# Designing an antibody Fv against a Nitrospira response regulator

The target was a response regulator receiver domain from Nitrospira: MPRILVIDDERLIRSTIVAILSREGFSIEEAADGRAGLALIHKHRPDVVITDIFMPNKDGIEILMELKRSCPETKIIAMTGGGQSQMIEIAHAAELLGAHQILRKPFEKRDLLHAMSTVLGTFDHSHKPMAT

Starting Fv, with each chain numbered sequentially: VH: EVQLQESGPSLVKPSQTLSLTCSVTGDSVSSGFWSWIRKFPGNKLEYMGYINFRGKIAYHPSLKSRISITRDTSKNQHYLQLSSVTTEDTATYYCANLVEEYWGEGTLVTVSA VL: DIVLTQSPATLSVTPGDSVSLSCRASQSVFNMLHWYQQKSHESPRLLIKYGSFLASGIPSRFSGSGSGTDFTLSINSVETEDFGMYFCQQLLSAPHTFGGGTKLEIK

Folding the sequences together gives this model.
């Protein structure tokens, strides 16, 4: 059973993700900031991390840097609320930081489940960035 | 330990093609972003472009018609070609790894008749 | 292209002074900005990653702050080896442009 960590400072977003993924049978942990997120990464070594990439205080960037350094097998779904006009730039930045998929806020249930299916289906294959 | 080393001619005539090689040890050119940057007289840096782990390229718009960046994963090298050079292309050329932030020592290329 | 404007162009200081160098982007680059030092006859040296993270082997007197469009590199108590050129680079979108640089020189 894949272990999922959700890191986002917005409580509603975290609660929505936890609700959706729990109904699908995943084991979900959550953190409201980068410090709590880093602690859970080190303690439990999740299989998938879903994190807001541009959280306040640069927490999202710190999370991605730590995952790349210490947990290279962990799949990363980067969340962002960027506007349509910066979509290409945000996708490029997420790829440079090591994200495997991007989830744009606001998102629908199917977008989250698609991102999950993609990262879990690529555990044994080379990853592909999400087309946007 | 990652090391990058530029090699190629130090003098190129106007209208010719400048060709440089970046040899990489301690990392693989099949992962990450591999870049070329040049420093002009007067201490100005220009990002020329990159090739990434998927083989995708991106070039500075002012160079797009003249530049080619490629790689050979079996030799662990990446390459710069700049065609139709002029004296304004005289610069120190660096290769770099964008993600790990390693730079080569640089090679001065002079374009002169 | 994202334009990075560095100021001042030249900063003259005495060793022991504390200084701040500015880099302003023409549009938000979020945290995707690096700072480099380049001394005469050397390759650029990465100082600060992603706006505020100190690169490996860099003295703690260097620090970075800012996000979006306004970024600052601070050097606390400048040492004689710190004189040289300082550049910012954005990594949000290609081409990953550099700023024009700030020359830090001895007063």
């Amino acid at each position: 059973m894949p272990r999922i960590l959700v890191i986002d400072d917005e409580r509603l977003i975290r609660s929505t993700i936890v609700a959706i993924l729990s109904r699908e049978g995943f084991s979900i942990e959550e953190a409201a900031d980068g410090r709590a997120g880093l602690a859970l990464i080190h303690k439990h070594r999740p299989d998938v991390v879903i994190t807001d990439i541009f959280m306040p205080n640069k927490d999202g960037i710190e999370i991605l840097m730590e995952l790349k350094r210490s947990c290279p097998e962990t799949k990363i779904i980067a969340m962002t609320g960027g506007g349509q006009s910066q979509m290409i730039e945000i996708a490029h930045a997420a790829e440079l930081l090591g994200a495997h998929q991007i989830l744009r806020k606001p998102f629908e249930k199917r977008d989250l489940l698609h991102a999950m299916s993609t990262v879990l289906g690529t555990f044994d294959h080379s990853h592909k960035p999400m087309a946007t | 330990e990652v090391q990058l080393q530029e090699s190629g001619p130090s003098l190129v005539k106007p209208s010719q093609t400048l060709s440089l090689t970046c040899s990489v040890t301690g990392d693989s050119v099949s992962s990450g972003f591999w870049s070329w940057i040049r420093k002009f007289p007067g201490n100005k840096l220009e990002y020329m472009g990159y090739i990434n782990f998927r083989g995708k390229i991106a070039y500075h718009p002012s160079l797009k018609s003249r530049i080619s960046i490629t790689r050979d994963t079996s030799k662990n090298q990446h390459y710069l070609q700049l065609s139709s050079v002029t004296t304004e292309d005289t610069a120190t050329y660096y290769c770099a790894n964008l993600v790990e932030e390693y730079w080569g020592e640089g090679t001065l290329v002079t374009v002169s008749a | 292209d994202i334009v990075l404007t560095q100021s001042p162009a030249t900063l003259s200081v005495t060793p022991g002074d504390s200084v701040s160098l500015s880099c302003r982007a023409s549009q938000s680059v979020f945290n995707m900005l690096h700072w480099y030092q380049q001394k005469s006859h050397e390759s650029p040296r990465l100082l600060i990653k992603y706006g505020s993270f100190l690169a490996s082997g860099i003295p703690s007197r260097f620090s970075g702050s800012g996000s979006g469009t306004d970024f600052t590199l601070s050097i606390n108590s400048v040492e004689t080896e710190d004189f040289g050129m300082y550049f910012c680079q954005q990594l949000l979108s290609a081409p990953h442009t550099f700023g024009g640089g700030t020359k830090l020189e001895i007063k």

All structures and binding outcomes here were predicted by computation, and none was measured in an assay.

## Both chains along the target's helices

The first variant carried heavy F53Y/V99Q and light N31R/L92F; predicted affinity increased over the starting design. Heavy Y53 hydrogen-bonded to target E95, where phenylalanine had only packed, and heavy Q99 replaced a glancing contact with a hydrogen bond to target L96's backbone. Light F92 extended leucine's contact with target E89 to I90 and A93, while light R31 kept target I61 but lost K58. The changes shared the credit and became the running best.

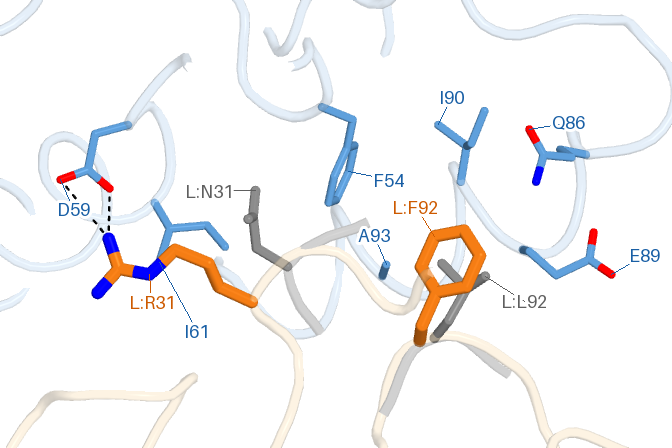
Light L92F/N31R near target I61, E89, I90 and A93, with old side chains gray, new ones orange and target residues blue. These views use one predicted model apiece and draw its polar contacts as dashes; a bond that most other predictions lack is treated as absent in the text.

Adding heavy F33I/Y50S/R54T and light F30W was expected to weaken binding. Light W30 reached beyond target F54 to I53, I61 and A93. However, heavy I33 kept only target L96, heavy S50 lost target H92, and heavy T54 gave up the salt bridge to target E95. These losses probably outweighed the larger ring's added packing.

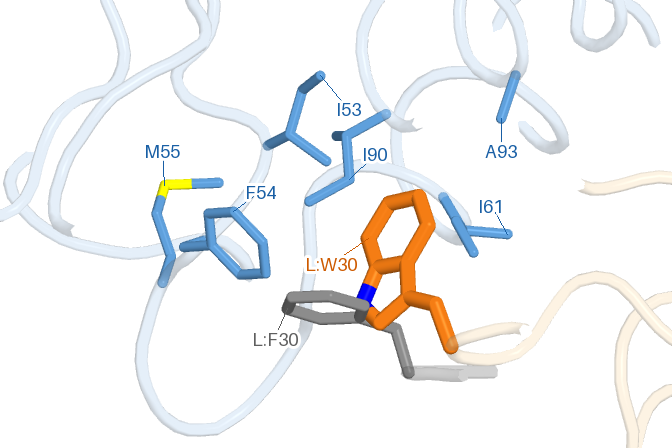
Light F30W beside target I53, F54, I61 and A93.

The predicted outcome for heavy F33Y and light R31G/Y50F was a loss against the running best. Heavy Y33 added a hydrogen bond to target E95, and light F50 preserved tyrosine's packing on target I61, M65 and L97. Light G31, lacking a side chain, only grazed the target. That may have been the cost, since new contacts elsewhere did not rescue the variant.

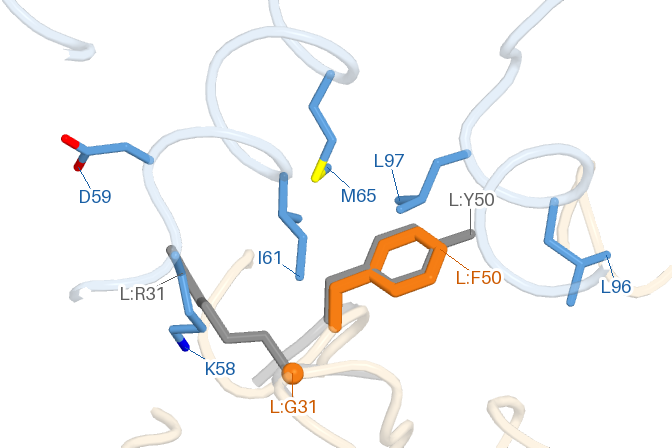
Light Y50F/R31G near target K58, I61, M65 and L97.

With heavy Y50N and light F92L, modelled affinity roughly matched the running best, which was retained. Heavy N50 lost tyrosine's hydrogen bond and packing with target H92. Light L92 touched only target E89, although light F30 picked up target Q86. Neither removed ring therefore appeared essential.

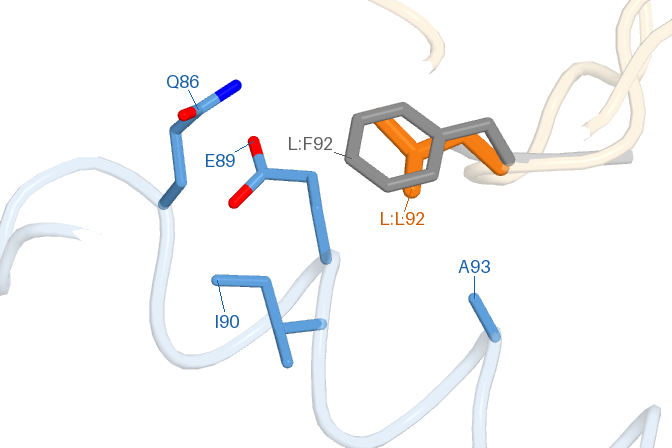
Light F92L beside target E89, I90 and A93.

## Around target L96 and the neighbouring hydrophobic surface

Adding heavy Q99W and light L91V/S93K was predicted to make binding far weaker. No reliable complex emerged, so only the old contacts offered clues. Heavy Q99 had bonded to target L96's backbone, light L91 had packed on its side chain, and light S93 had touched target E89. A bulky tryptophan and a shorter valine may have spoiled the fit around that leucine.

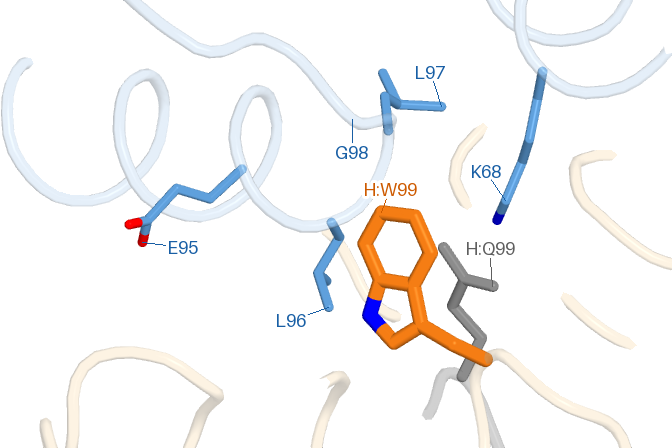
Heavy Q99W, laid onto the earlier design's pose, near target K68, L96 and L97.

For heavy F33H/Y50F/L98A and light F53D, the computed result was a large loss, with no dependable pose. Heavy F33 had covered target H92, E95 and L96, heavy Y50 had bonded to target H92, and heavy L98 had lacked a steady partner. Light F53 had packed on target E62 and M65, so aspartate there plausibly brought like charges together.

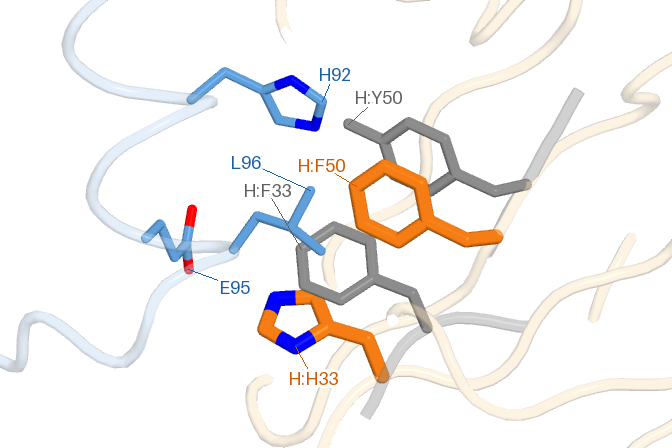
Heavy F33H/Y50F near target H92, E95 and L96.

The next variant combined heavy Q99K and light Y50W; predicted affinity fell sharply. Its placement was uncertain. Lysine may have disrupted heavy Q99's backbone hydrogen bond and repelled nearby target K68. Tryptophan may have been too large where light Y50 had fitted against target I61, M65 and L97.

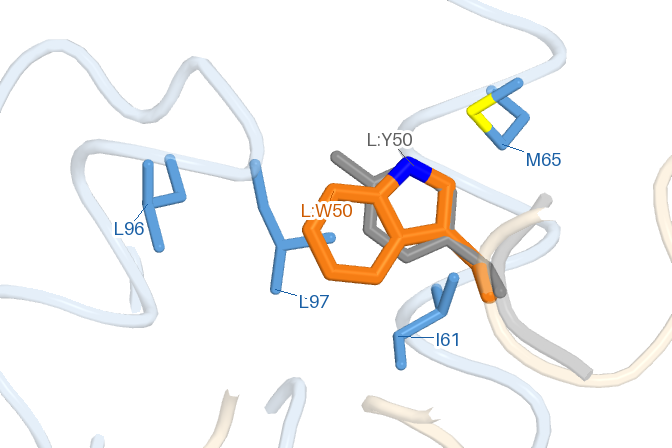
Light Y50W beside target I61, M65 and L97.

## The charged edges of the site

Adding heavy Y53F and light F92Y was expected to weaken binding greatly. The Fv could not be placed with confidence. One change removed the hydroxyl that had bonded to target E95, while the other added one to a ring packed on target E89, I90 and A93. Burying a hydroxyl without a partner is costly, which offered one possible explanation.

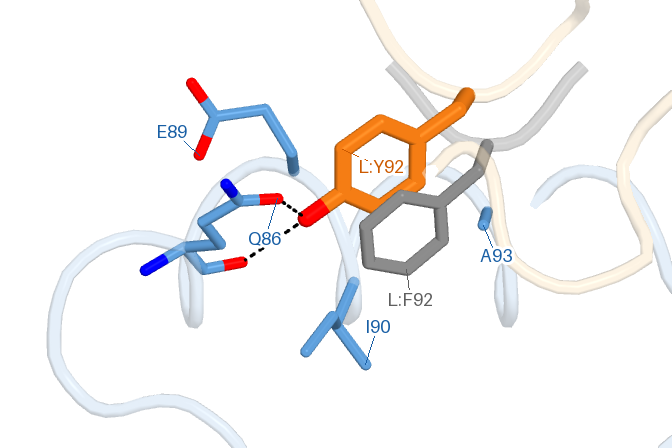
Light F92Y beside target E89, I90 and A93.

The predicted outcome for heavy Y50T/Y53F/L98D was a gain, and this became the running best. Heavy D98 formed a salt bridge with target K68, where leucine had made no steady contact. Heavy T50 and F53 lost their hydrogen bonds to target H92 and E95, but heavy N52 now bonded to that glutamate. Charge pairing may have helped. The return of heavy Y53F also pointed to light F92Y as the likelier problem in the previous variant.

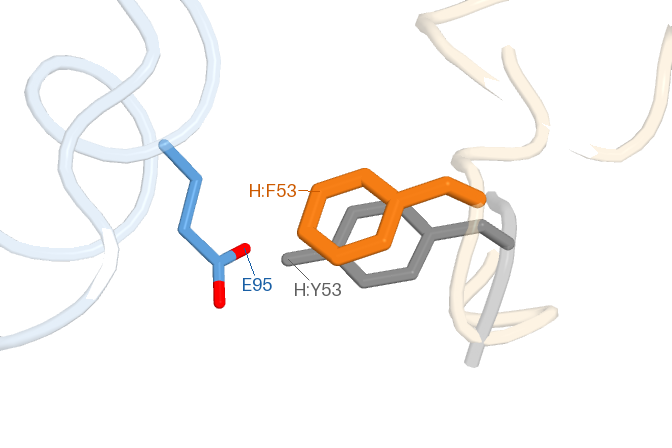
Heavy Y53F beside target E95.

With heavy A58S and light F53H, modelled affinity increased, and both were carried forward. Heavy position 58 had no steady target contact before or after. Light H53 kept phenylalanine's packing on target E62 and M65 and added a hydrogen bond to the glutamate, which also gained a salt bridge from light R31. A polar ring seemed well suited to this partly acidic, partly hydrophobic spot, though it was not tested alone. Heavy D98's salt bridge did not persist.

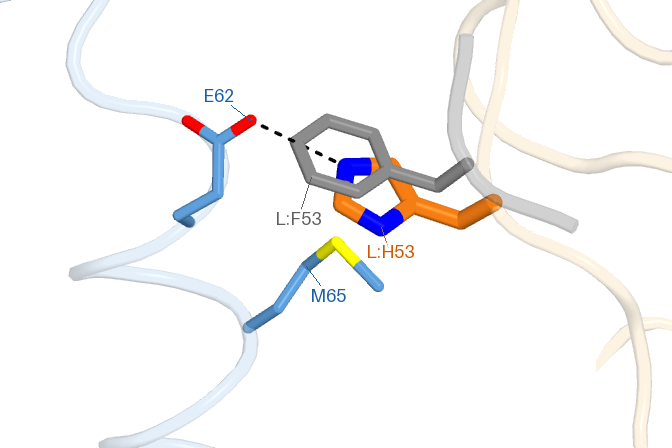
Light F53H beside target E62 and M65.

## The light-chain loops and heavy position 98

Adding heavy D98S and light K49P/L91Y was predicted to make binding much weaker. No convincing pose was found. Heavy D98 had only brushed target L96, whereas light L91 had packed against it and framework residue light K49 against target M65. Proline could have distorted the framework, and tyrosine could have crowded the leucine contact.

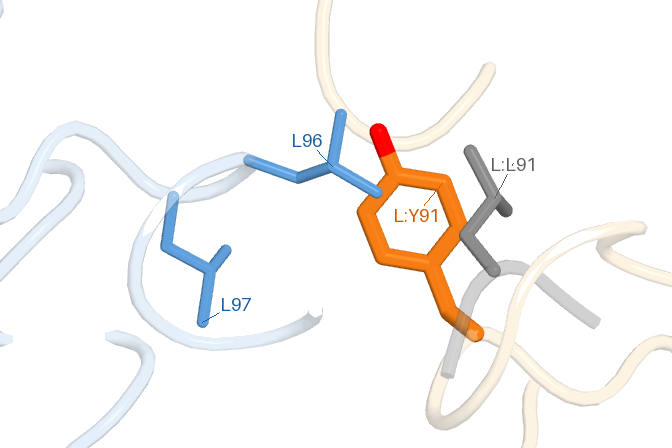
Light L91Y beside target L96 and L97.

For light H53Y/F92N, the computed outcome was a large loss, again without a trustworthy complex. Tyrosine may not have reproduced light H53's hydrogen bond to target E62. Asparagine put a small polar group where light F92 had covered target I90 and A93, perhaps suiting that surface less than the leucine tolerated earlier.

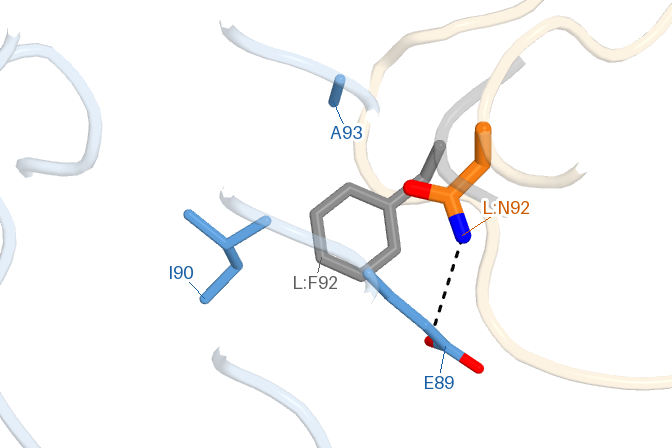
Light F92N beside target E89, I90 and A93.

Another variant carried heavy D98H and light F92W/S93D; predicted affinity dropped steeply. The binding geometry remained unresolved. Light S93 had touched target E89, so aspartate risked repulsion, and tryptophan may have overfilled light F92's space. Heavy D98's faint contact with target L96 explained little.

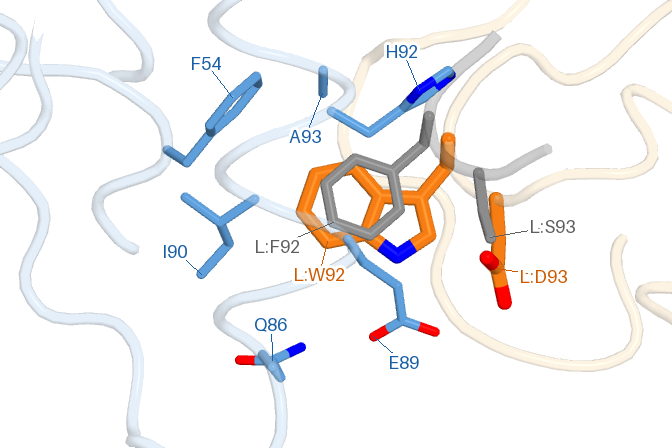
Light F92W/S93D, laid onto the earlier design's pose, near target E89, I90 and A93.

Adding heavy F33H/D98E and light Y50F/L91F was expected to leave binding far weaker. This variant also lacked a reliable pose. Heavy F33 and light L91 had both packed on target L96, so altering their polarity and shape may have undermined that contact. Heavy D98 had contributed little contact, and light F50 had earlier preserved packing on target I61, M65 and L97, though in a variant that also lost ground.

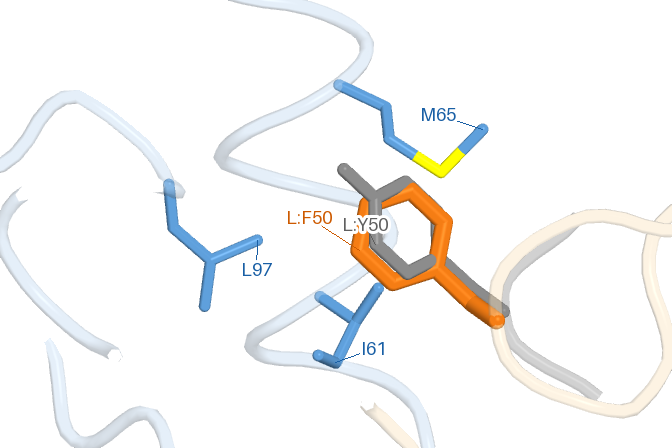
Light Y50F beside target I61, M65 and L97.

The predicted result for light F30L/L91V was a large loss. Light L30 still packed on target F54, but light V91 no longer held target L96. The pose shifted and, despite new contacts elsewhere, heavy Q99 also lost that leucine and heavy F33 lost target E95. Shortening light L91 may thus have loosened both chains' grip.

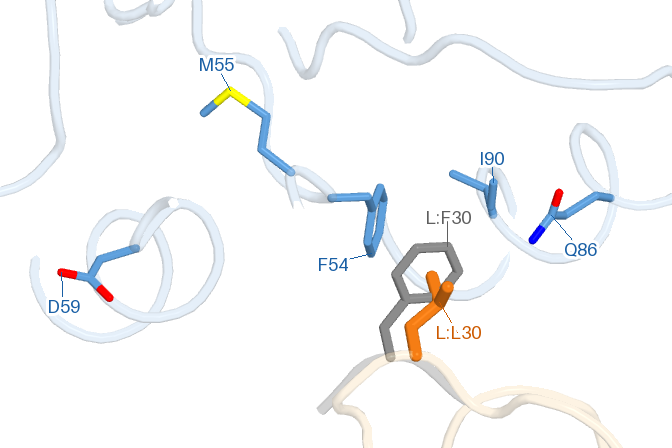
Light F30L near target F54, M55 and I90.

## The whole interface

The best design overall was the tenth variant, carrying heavy Y50T/A58S/L98D/V99Q and light N31R/F53H/L92F relative to the start. It was predicted to bind far better than the starting Fv, with moderate confidence in its interface.

Final sequences: VH: EVQLQESGPSLVKPSQTLSLTCSVTGDSVSSGFWSWIRKFPGNKLEYMGTINFRGKISYHPSLKSRISITRDTSKNQHYLQLSSVTTEDTATYYCANDQEEYWGEGTLVTVSA VL: DIVLTQSPATLSVTPGDSVSLSCRASQSVFRMLHWYQQKSHESPRLLIKYGSHLASGIPSRFSGSGSGTDFTLSINSVETEDFGMYFCQQLFSAPHTFGGGTKLEIK

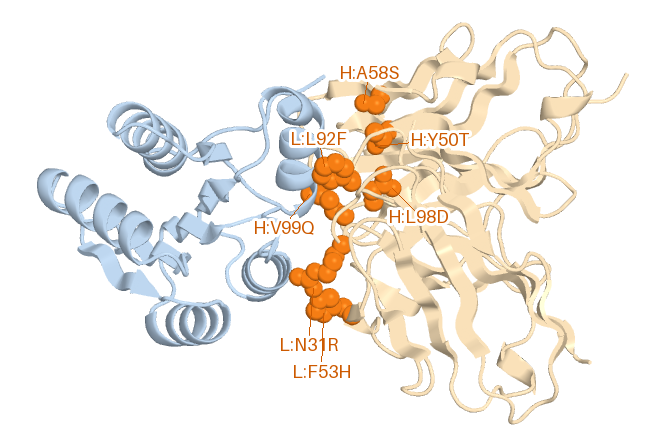
The final complex, with the target pale blue, the binder pale orange and side chains that differ from the start as orange spheres.

The predictions favored a closely fitted hydrophobic centre. Target L96 was held by heavy F33, light L91 and light H96, with heavy Q99 bonding to its backbone. Every variant replacing light L91 or heavy Q99 fared far worse in the models, although always alongside other changes. Light Y50 covered target I61, M65 and L97, light F30 and M32 covered target F54, and light position 92 appeared to suit phenylalanine or leucine.

Around that centre, the predictions favored complementary polar groups: heavy R54 for target E95, light R31 for target D59 and E62, light H53 for target E62, and heavy E100 for target K68. Heavy Y50 and Y53 appeared dispensable. The models argued against acids facing target E62 or E89, polar or oversized side chains at light 92, and changes of size around target L96.